# Designing a nanobody against a glutaredoxin domain

The target was a glutaredoxin domain-containing protein from Gammaproteobacteria, possibly a single domain of a longer chain.

Target sequence: MADKQYPVTLFSLSWCSFCRAAKQLLTQLEIPFRVFELDQGDFLEPQRQREVRSRLQVLTRSGTLPQLFIGGDSVGGYTDSQAAARDGRLTALLEKHHITTGKP

The starting binder was a 120-residue nanobody: QVQLQESGGGLVQAGGSLRLSCAASGSTSSINGMGWYRQAPGKEREFVAGIDSDGYTIYADSVKGRFTISRDNDTVYLQMNSLKPEDTAVYYCAAAVRRPGGAGTVLMYWGQGTQVTVSS

Co-folded model of the target and the binder:
Amino acid sequence: MADKQYPVTLFSLSWCSFCRAAKQLLTQLEIPFRVFELDQGDFLEPQRQREVRSRLQVLTRSGTLPQLFIGGDSVGGYTDSQAAARDGRLTALLEKHHITTGKP
Amino acid sequence: QVQLQESGGGLVQAGGSLRLSCAASGSTSSINGMGWYRQAPGKEREFVAGIDSDGYTIYADSVKGRFTISRDNDTVYLQMNSLKPEDTAVYYCAAAVRRPGGAGTVLMYWGQGTQVTVSS
Repeated sequence: MADKQYPVTLFSLSWCSFCRAAKQLLTQLEIPFRVFELDQGDFLEPQRQREVRSRLQVLTRSGTLPQLFIGGDSVGGYTDSQAAARDGRLTALLEKHHITTGKP
Repeated sequence: QVQLQESGGGLVQAGGSLRLSCAASGSTSSINGMGWYRQAPGKEREFVAGIDSDGYTIYADSVKGRFTISRDNDTVYLQMNSLKPEDTAVYYCAAAVRRPGGAGTVLMYWGQGTQVTVSS
């Protein structure tokens, strides 16, 4: 799910409030991230959507959106990401994967 | 469980207007957002417009300025003005519904679709 060039990846719907909140969280924390909007473009192609949904189901056991990944590690949806930001798990995952943020 | 029912489709001349409606029923208090997609014959389904629970709206570039999404309780509307033959498609309503147990995630549910045909 993760690309070394873009080690933080958010799978998202373009108009979902939890998805928008997840983007806002990452932006406020100055964490660089890549977004895959599953309701846009090639992701609406049936074969591509089945592949992505199947992969998300395996990795997250839910296949719901949004889903945040740091490197190959699943953080979860917006609530999990917010909790991880508060309790230090997000920082630990960023350090594990050597991800530089804009905040000191 | 959420069920979605579209209405308001039909035949209209280019330059005309239509208003689509989508009524949600079932566990509607869990709806996080609603949107519209369309699929023209021989083409992939594409995003048209969406509105979330905070009232935030987003539109595909191809419909900006012509289409307006709005929501009143459990019904979402798509006002389609200045219609073009390229807008001919089956229009699908979609809802993003909160997952029980609260991970801050949604599942997407789809309606049956309503045909919009724009003739010149």

The site centered on the target's W15, C16, S17, F18 and R20, alongside the loop from S62 to P66 and helix residues such as L44, R53, Y78 and T79. Numbering runs sequentially along each chain, not by an antibody scheme, and CDR1 to CDR3 are the binder's recognition loops. All structures and changes in binding were computed, not measured.

## CDR2 and CDR3 across the site

Trial 1 combined I58P in CDR2 with A103E in CDR3. I58 had rested against the target's W15, while the backbone of A103 had hydrogen-bonded to the target's Y78 and T79. The pair was predicted to boost binding and became the current lead. P58 still lay against W15, E103 kept only the backbone bond to T79, and the binder's R45 gained contact with the target's L44. Proline may have stiffened CDR2, but neither edit could be credited alone.

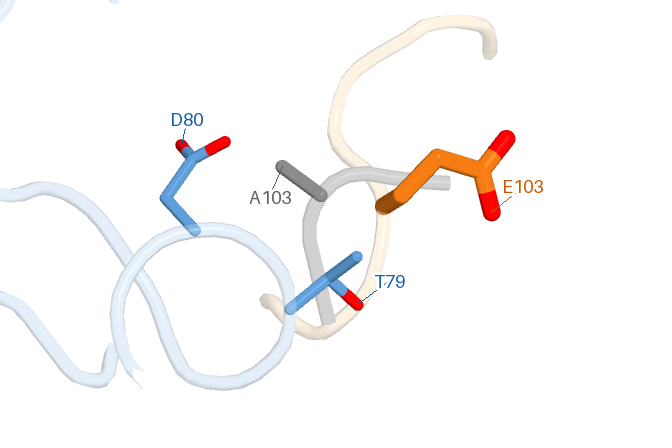
A103E near the target's T79 and D80, with the old side chain in gray, the new one in orange and target residues in blue. Here and below, any dashes link polar atoms that lie close in one sampled model; the discussion ignores those that don't recur across predictions.

Trial 2 made G104T and V106I in CDR3. The backbone of G104 had bonded to the target's Y78 and T79, and V106 had leaned on the target's F18 while pairing backbones with L65. Predicted binding diminished. T104 only grazed L65, I106 packed against it, and those backbone bonds disappeared, as did the hydrogen bonds from the binder's E103 and T105. The added bulk probably displaced the loop.

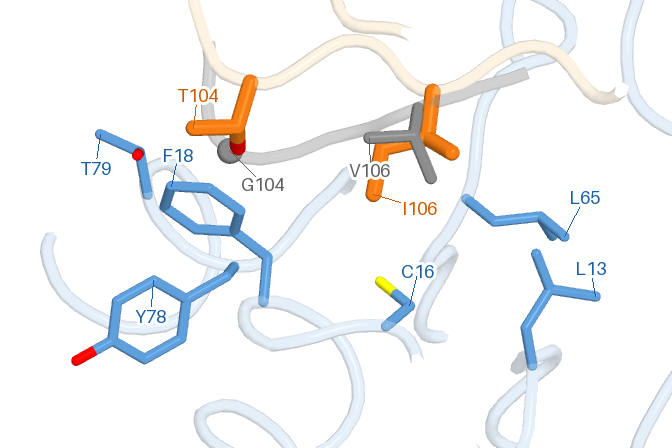
G104T and V106I among the target's L13, C16, F18, L65, Y78 and T79.

Trial 3 tested P58M, replacing the proline that lay against the target's W15. Predicted binding was essentially unchanged, so the current lead stayed. M58 touched both S14 and W15 on the target, suggesting that a longer side chain fitted but added little.

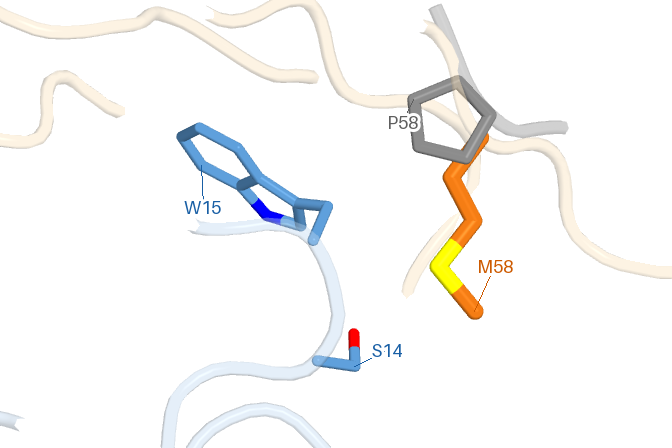
P58M beside the target's S14 and W15.

Trial 4 paired P58N with R98K in CDR3, whose old residues had contacted the target's W15 and F18, respectively. This too left predicted binding about level and was not kept. N58 hydrogen-bonded to the backbone of the target's S14, and K98 still lay on F18. Position 58 seemed tolerant of polar and nonpolar residues alike.

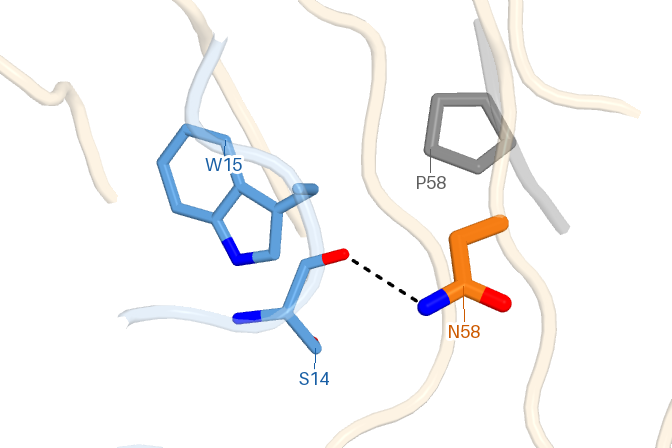
P58N next to the target's S14 and W15.

Trial 5 introduced V106T and L107T. V106 had contacted the target's F18 and L65, whereas L107 had only brushed its R53, G63 and T64. The edits were predicted to diminish binding. T106 kept the backbone pairing and added a hydrogen bond to L65 but lost F18, while T107 grazed T64. Threonine resembles valine in shape, so its hydroxyl may have been a poor substitute for a methyl beside an aromatic ring, although L107T could also have contributed.

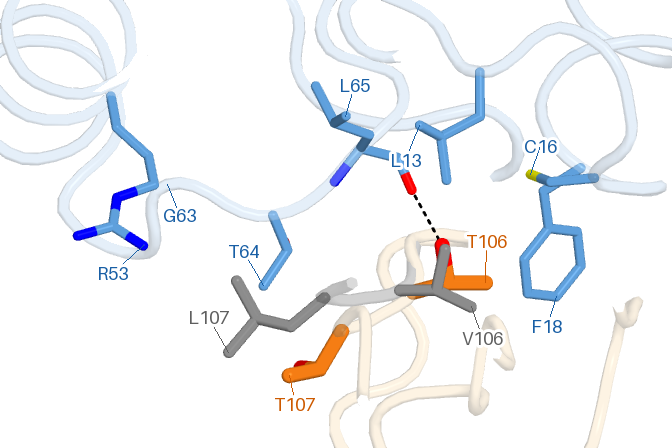
V106T and L107T with the target's L13, C16, F18, R53, G63, T64 and L65.

## Around the target's W15 to F18

Trial 6 made G33M in CDR1, where glycine had scarcely touched the target's W15. This single edit was predicted to diminish binding sharply. M33 pressed on the target's W15 and C16, but the binder's D54 lost its salt bridge to R20, and P58 came away from W15. Glycine had probably left room for the target to approach, and filling that space disturbed CDR2.

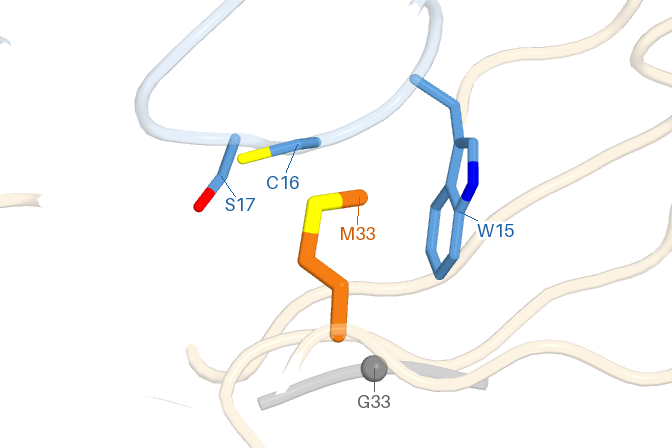
G33M near the target's W15, C16 and S17.

Trial 7 combined G33R with L107V. G33 had been in faint contact with the target's W15, and L107 with its R53, G63 and T64. Again, predicted binding was greatly diminished. The complex could not be modelled reliably, so no new contacts could be read. Crowding at position 33 would fit the methionine result, though arginine was not tested alone.

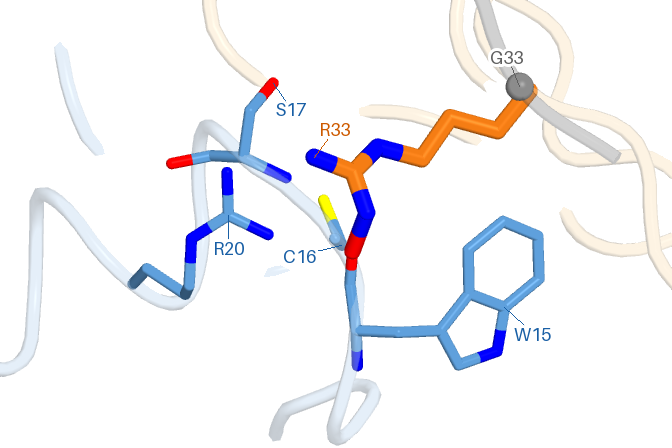
G33R with the target's W15, C16, S17 and R20.

Trial 8 brought together N32K in CDR1 and V106M. N32 had hydrogen-bonded to the target's S17, and V106 had sat against its F18 and L65. The combination was predicted to diminish binding severely. No dependable binding arrangement emerged, leaving it unclear which of the longer side chains was responsible.

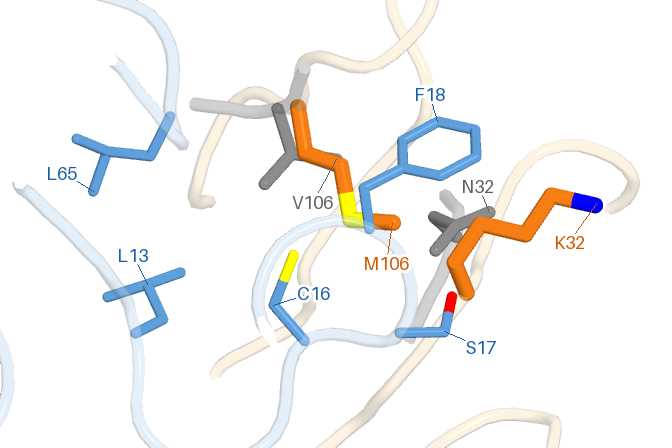
N32K and V106M among the target's L13, C16, S17, F18 and L65.

Trial 9 made D52M in CDR2 along with V106L. D52 had touched the target's W15 and hydrogen-bonded to both the side chain and backbone of S17, while V106 had met F18 and L65. Binding was predicted to diminish steeply, and the binder's placement was again uncertain. Methionine could not have reproduced aspartate's polar bonds, and leucine branches differently from valine, so either edit might have mattered.

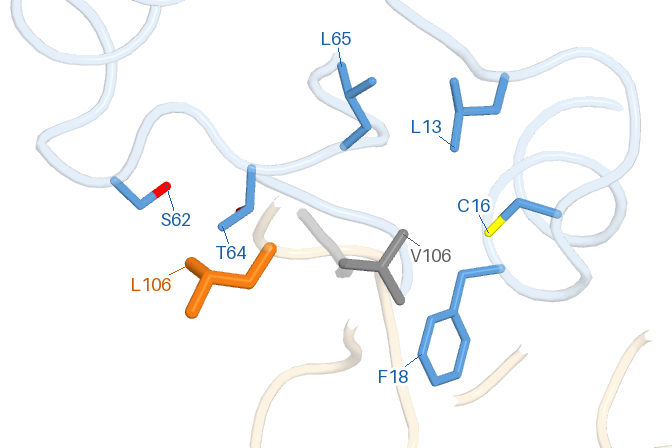
V106L, with the variant overlaid on the current lead's pose, near the target's L13, C16, F18, S62, T64 and L65.

## CDR1, CDR2 and the CDR3 contacts near T64

Trial 10 tried R99K in CDR3, where arginine had lain against the target's T64. Predicted binding held roughly steady, and the edit was not adopted. K99 only skimmed the target's S62 and T64, so the arginine's closer contact probably contributed little.

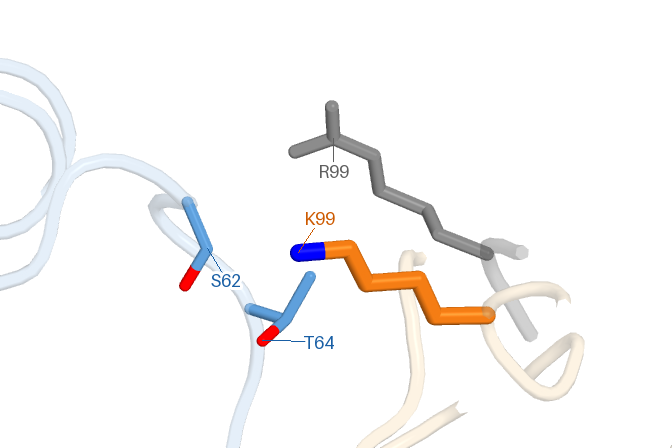
R99K near the target's S62 and T64.

Trial 11 paired M34T in CDR1 with L107G. M34 had grazed the target's W15, and L107 its R53, G63 and T64. Together they were predicted to diminish binding. T34 and G107 remained in only faint contact, but the binder's G104 lost its backbone bonds to the target's Y78 and T79. Position 34 usually points into a nanobody's core, so the smaller residues may have weakened support for the loops.

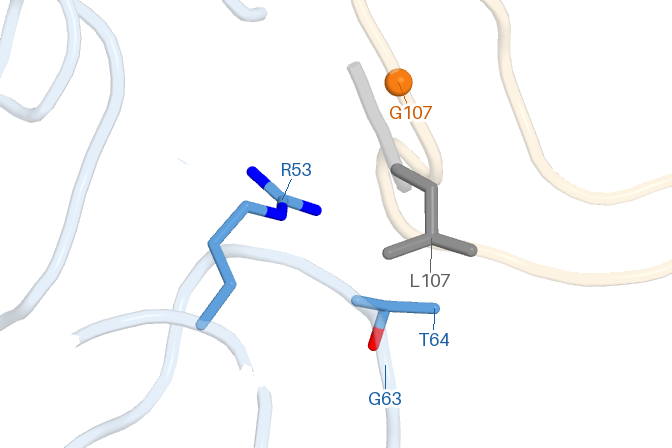
L107G beside the target's R53, G63 and T64.

Trial 12 changed CDR2 with D52W and Y56E. D52 had bonded to the target's S17 and touched W15, while Y56 had rested on W15 and R20. The prediction was for heavily diminished binding. W52 contacted the target's W15, C16 and S17 and bonded to the W15 backbone, but the hydrogen bonds to S17 were gone. E56 hardly reached R20 despite its opposite charge. Bulk apparently could not replace well-placed polar bonds, and losing the tyrosine ring may have added to the cost.

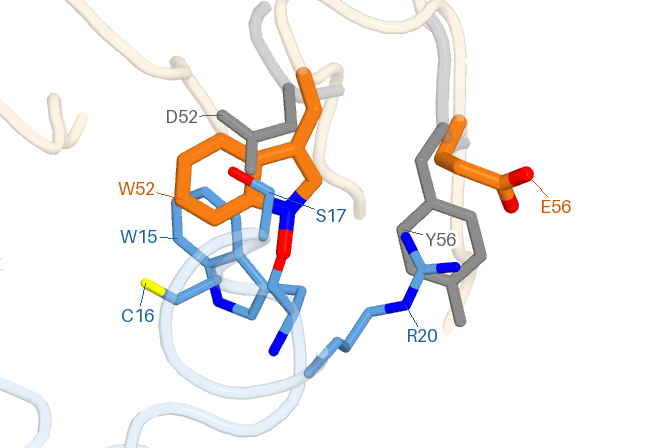
D52W and Y56E facing the target's W15, C16, S17 and R20.

Trial 13 introduced M34P and L107H, replacing light contacts with the target's W15 and with its R53, G63 and T64, respectively. This variant was predicted to diminish binding. P34 still grazed W15, and H107 gained a hydrogen bond to R53. The contacts did not explain the loss, though proline may have distorted the binder's backbone.

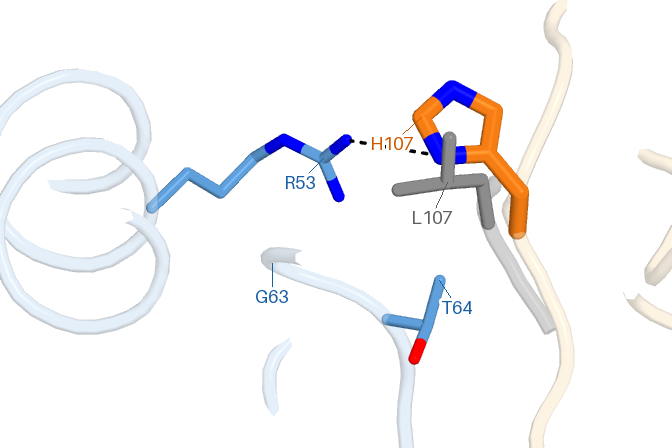
L107H with the target's R53, G63 and T64.

Trial 14 combined M34F with G102S in CDR3. M34 had brushed the target's W15, and G102 had lacked a consistent target contact. The edits were predicted to boost binding, and both joined the current lead. F34 remained at the fringe of W15, and S102 just reached the target's S62 and T64. Such faint contacts explained little. Phenylalanine may have filled the binder's core better, or serine may have steadied CDR3.

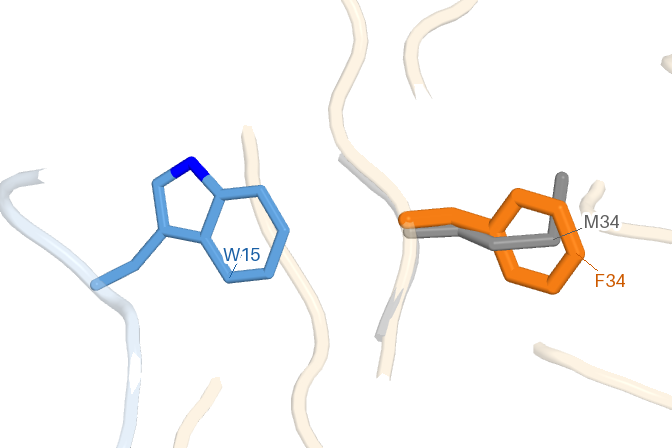
M34F near the target's W15.

Trial 15 made G104Q and L107Y. G104 had bonded through its backbone to the target's Y78 and T79, and L107 now packed against T64. A large drop in binding was predicted. Y107 kept the T64 contact, but Q104 lay against the target's F18 and lost the backbone bonds. Threonine had also lost them, suggesting that this close approach needed glycine, although both replacements came with another edit.

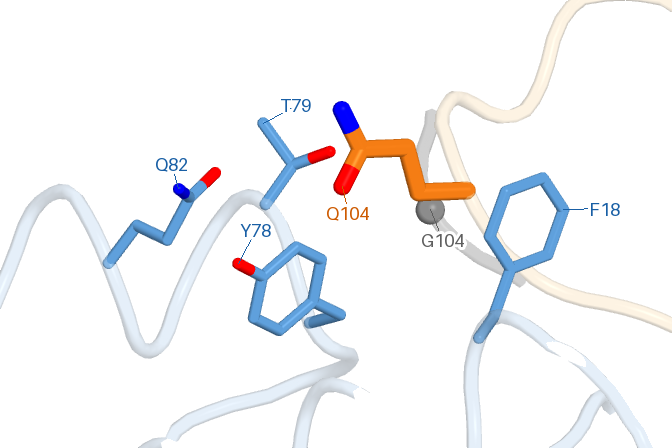
G104Q among the target's F18, Y78, T79 and Q82.

Trial 16 tested D52T alone. In the current lead, D52 had touched the target's W15 and C16 and hydrogen-bonded to S17. The edit was predicted to diminish binding. T52 retained only the W15 contact, and the binder's P58 lost its own. Being small and polar was apparently insufficient: like the methionine and tryptophan tried here, threonine lacked the carboxylate that suited S17 and the nearby positive R20.

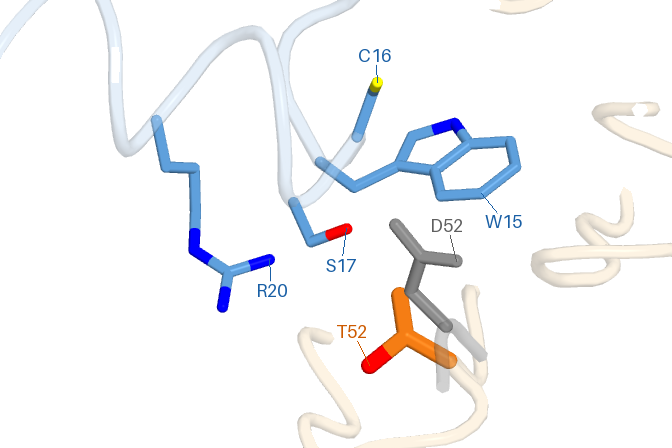
D52T beside the target's W15, C16, S17 and R20.

Trial 17 made T28I in CDR1, at a position with no lasting target contact. It was predicted to boost binding and entered the current lead. I28 also stayed clear of the target, while the backbone of the binder's M108 gained a hydrogen bond to the target's R53. Any effect was presumably indirect, and the contacts did not reveal how it arose.

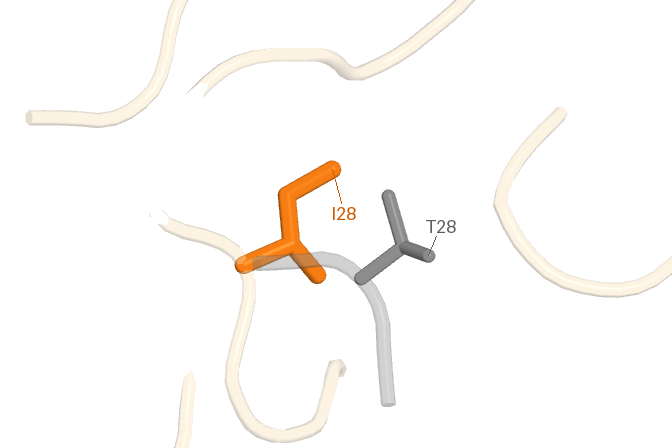
T28I, with no target residue near enough to be drawn.

## The assembled interface

The best design carried T28I, M34F, I58P, G102S and A103E. It was predicted to bind far better than the starting nanobody, with moderate confidence in the modelled interface.

Final sequence: QVQLQESGGGLVQAGGSLRLSCAASGSISSINGFGWYRQAPGKEREFVAGIDSDGYTPYADSVKGRFTISRDNDTVYLQMNSLKPEDTAVYYCAAAVRRPGSEGTVLMYWGQGTQVTVSS

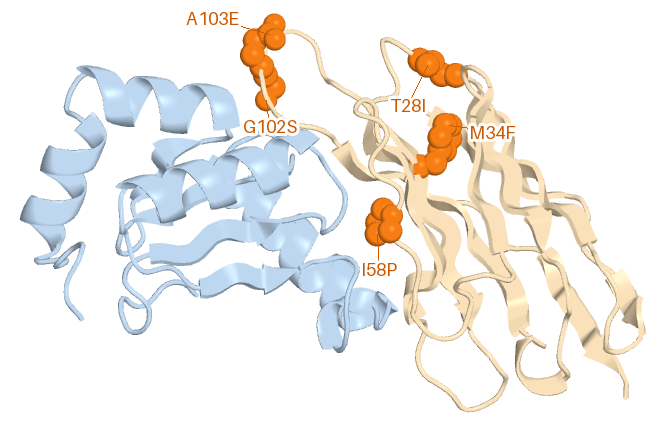
The final complex, with the target in pale blue, the binder in pale orange and side chains that differ from the start as orange spheres.

The predictions favored a binder that surrounded the target's W15 with Y37, F47, Y56, P58 and A96, while leaving room with glycine at 33. They favored aspartate at 52 against the target's S17, with D52 and D54 both forming salt bridges to R20. In CDR3, they favored glycine at 104 for backbone bonds to the target's Y78 and T79, T105 against its T64, and a compact, nonpolar valine at 106 against its C16, F18 and L65. The evidence for 104 and 106 came only from paired edits, as did that for retaining L107.

Binder positions 58, 98 and 99 tolerated the alternatives tried, and the predicted gains came from edits with light or peripheral contacts. The predictions argued against adding bulk at 33, 104 or 106, removing the carboxylate at 52, putting threonine or proline at 34, and gaining new contacts at the expense of existing backbone hydrogen bonds.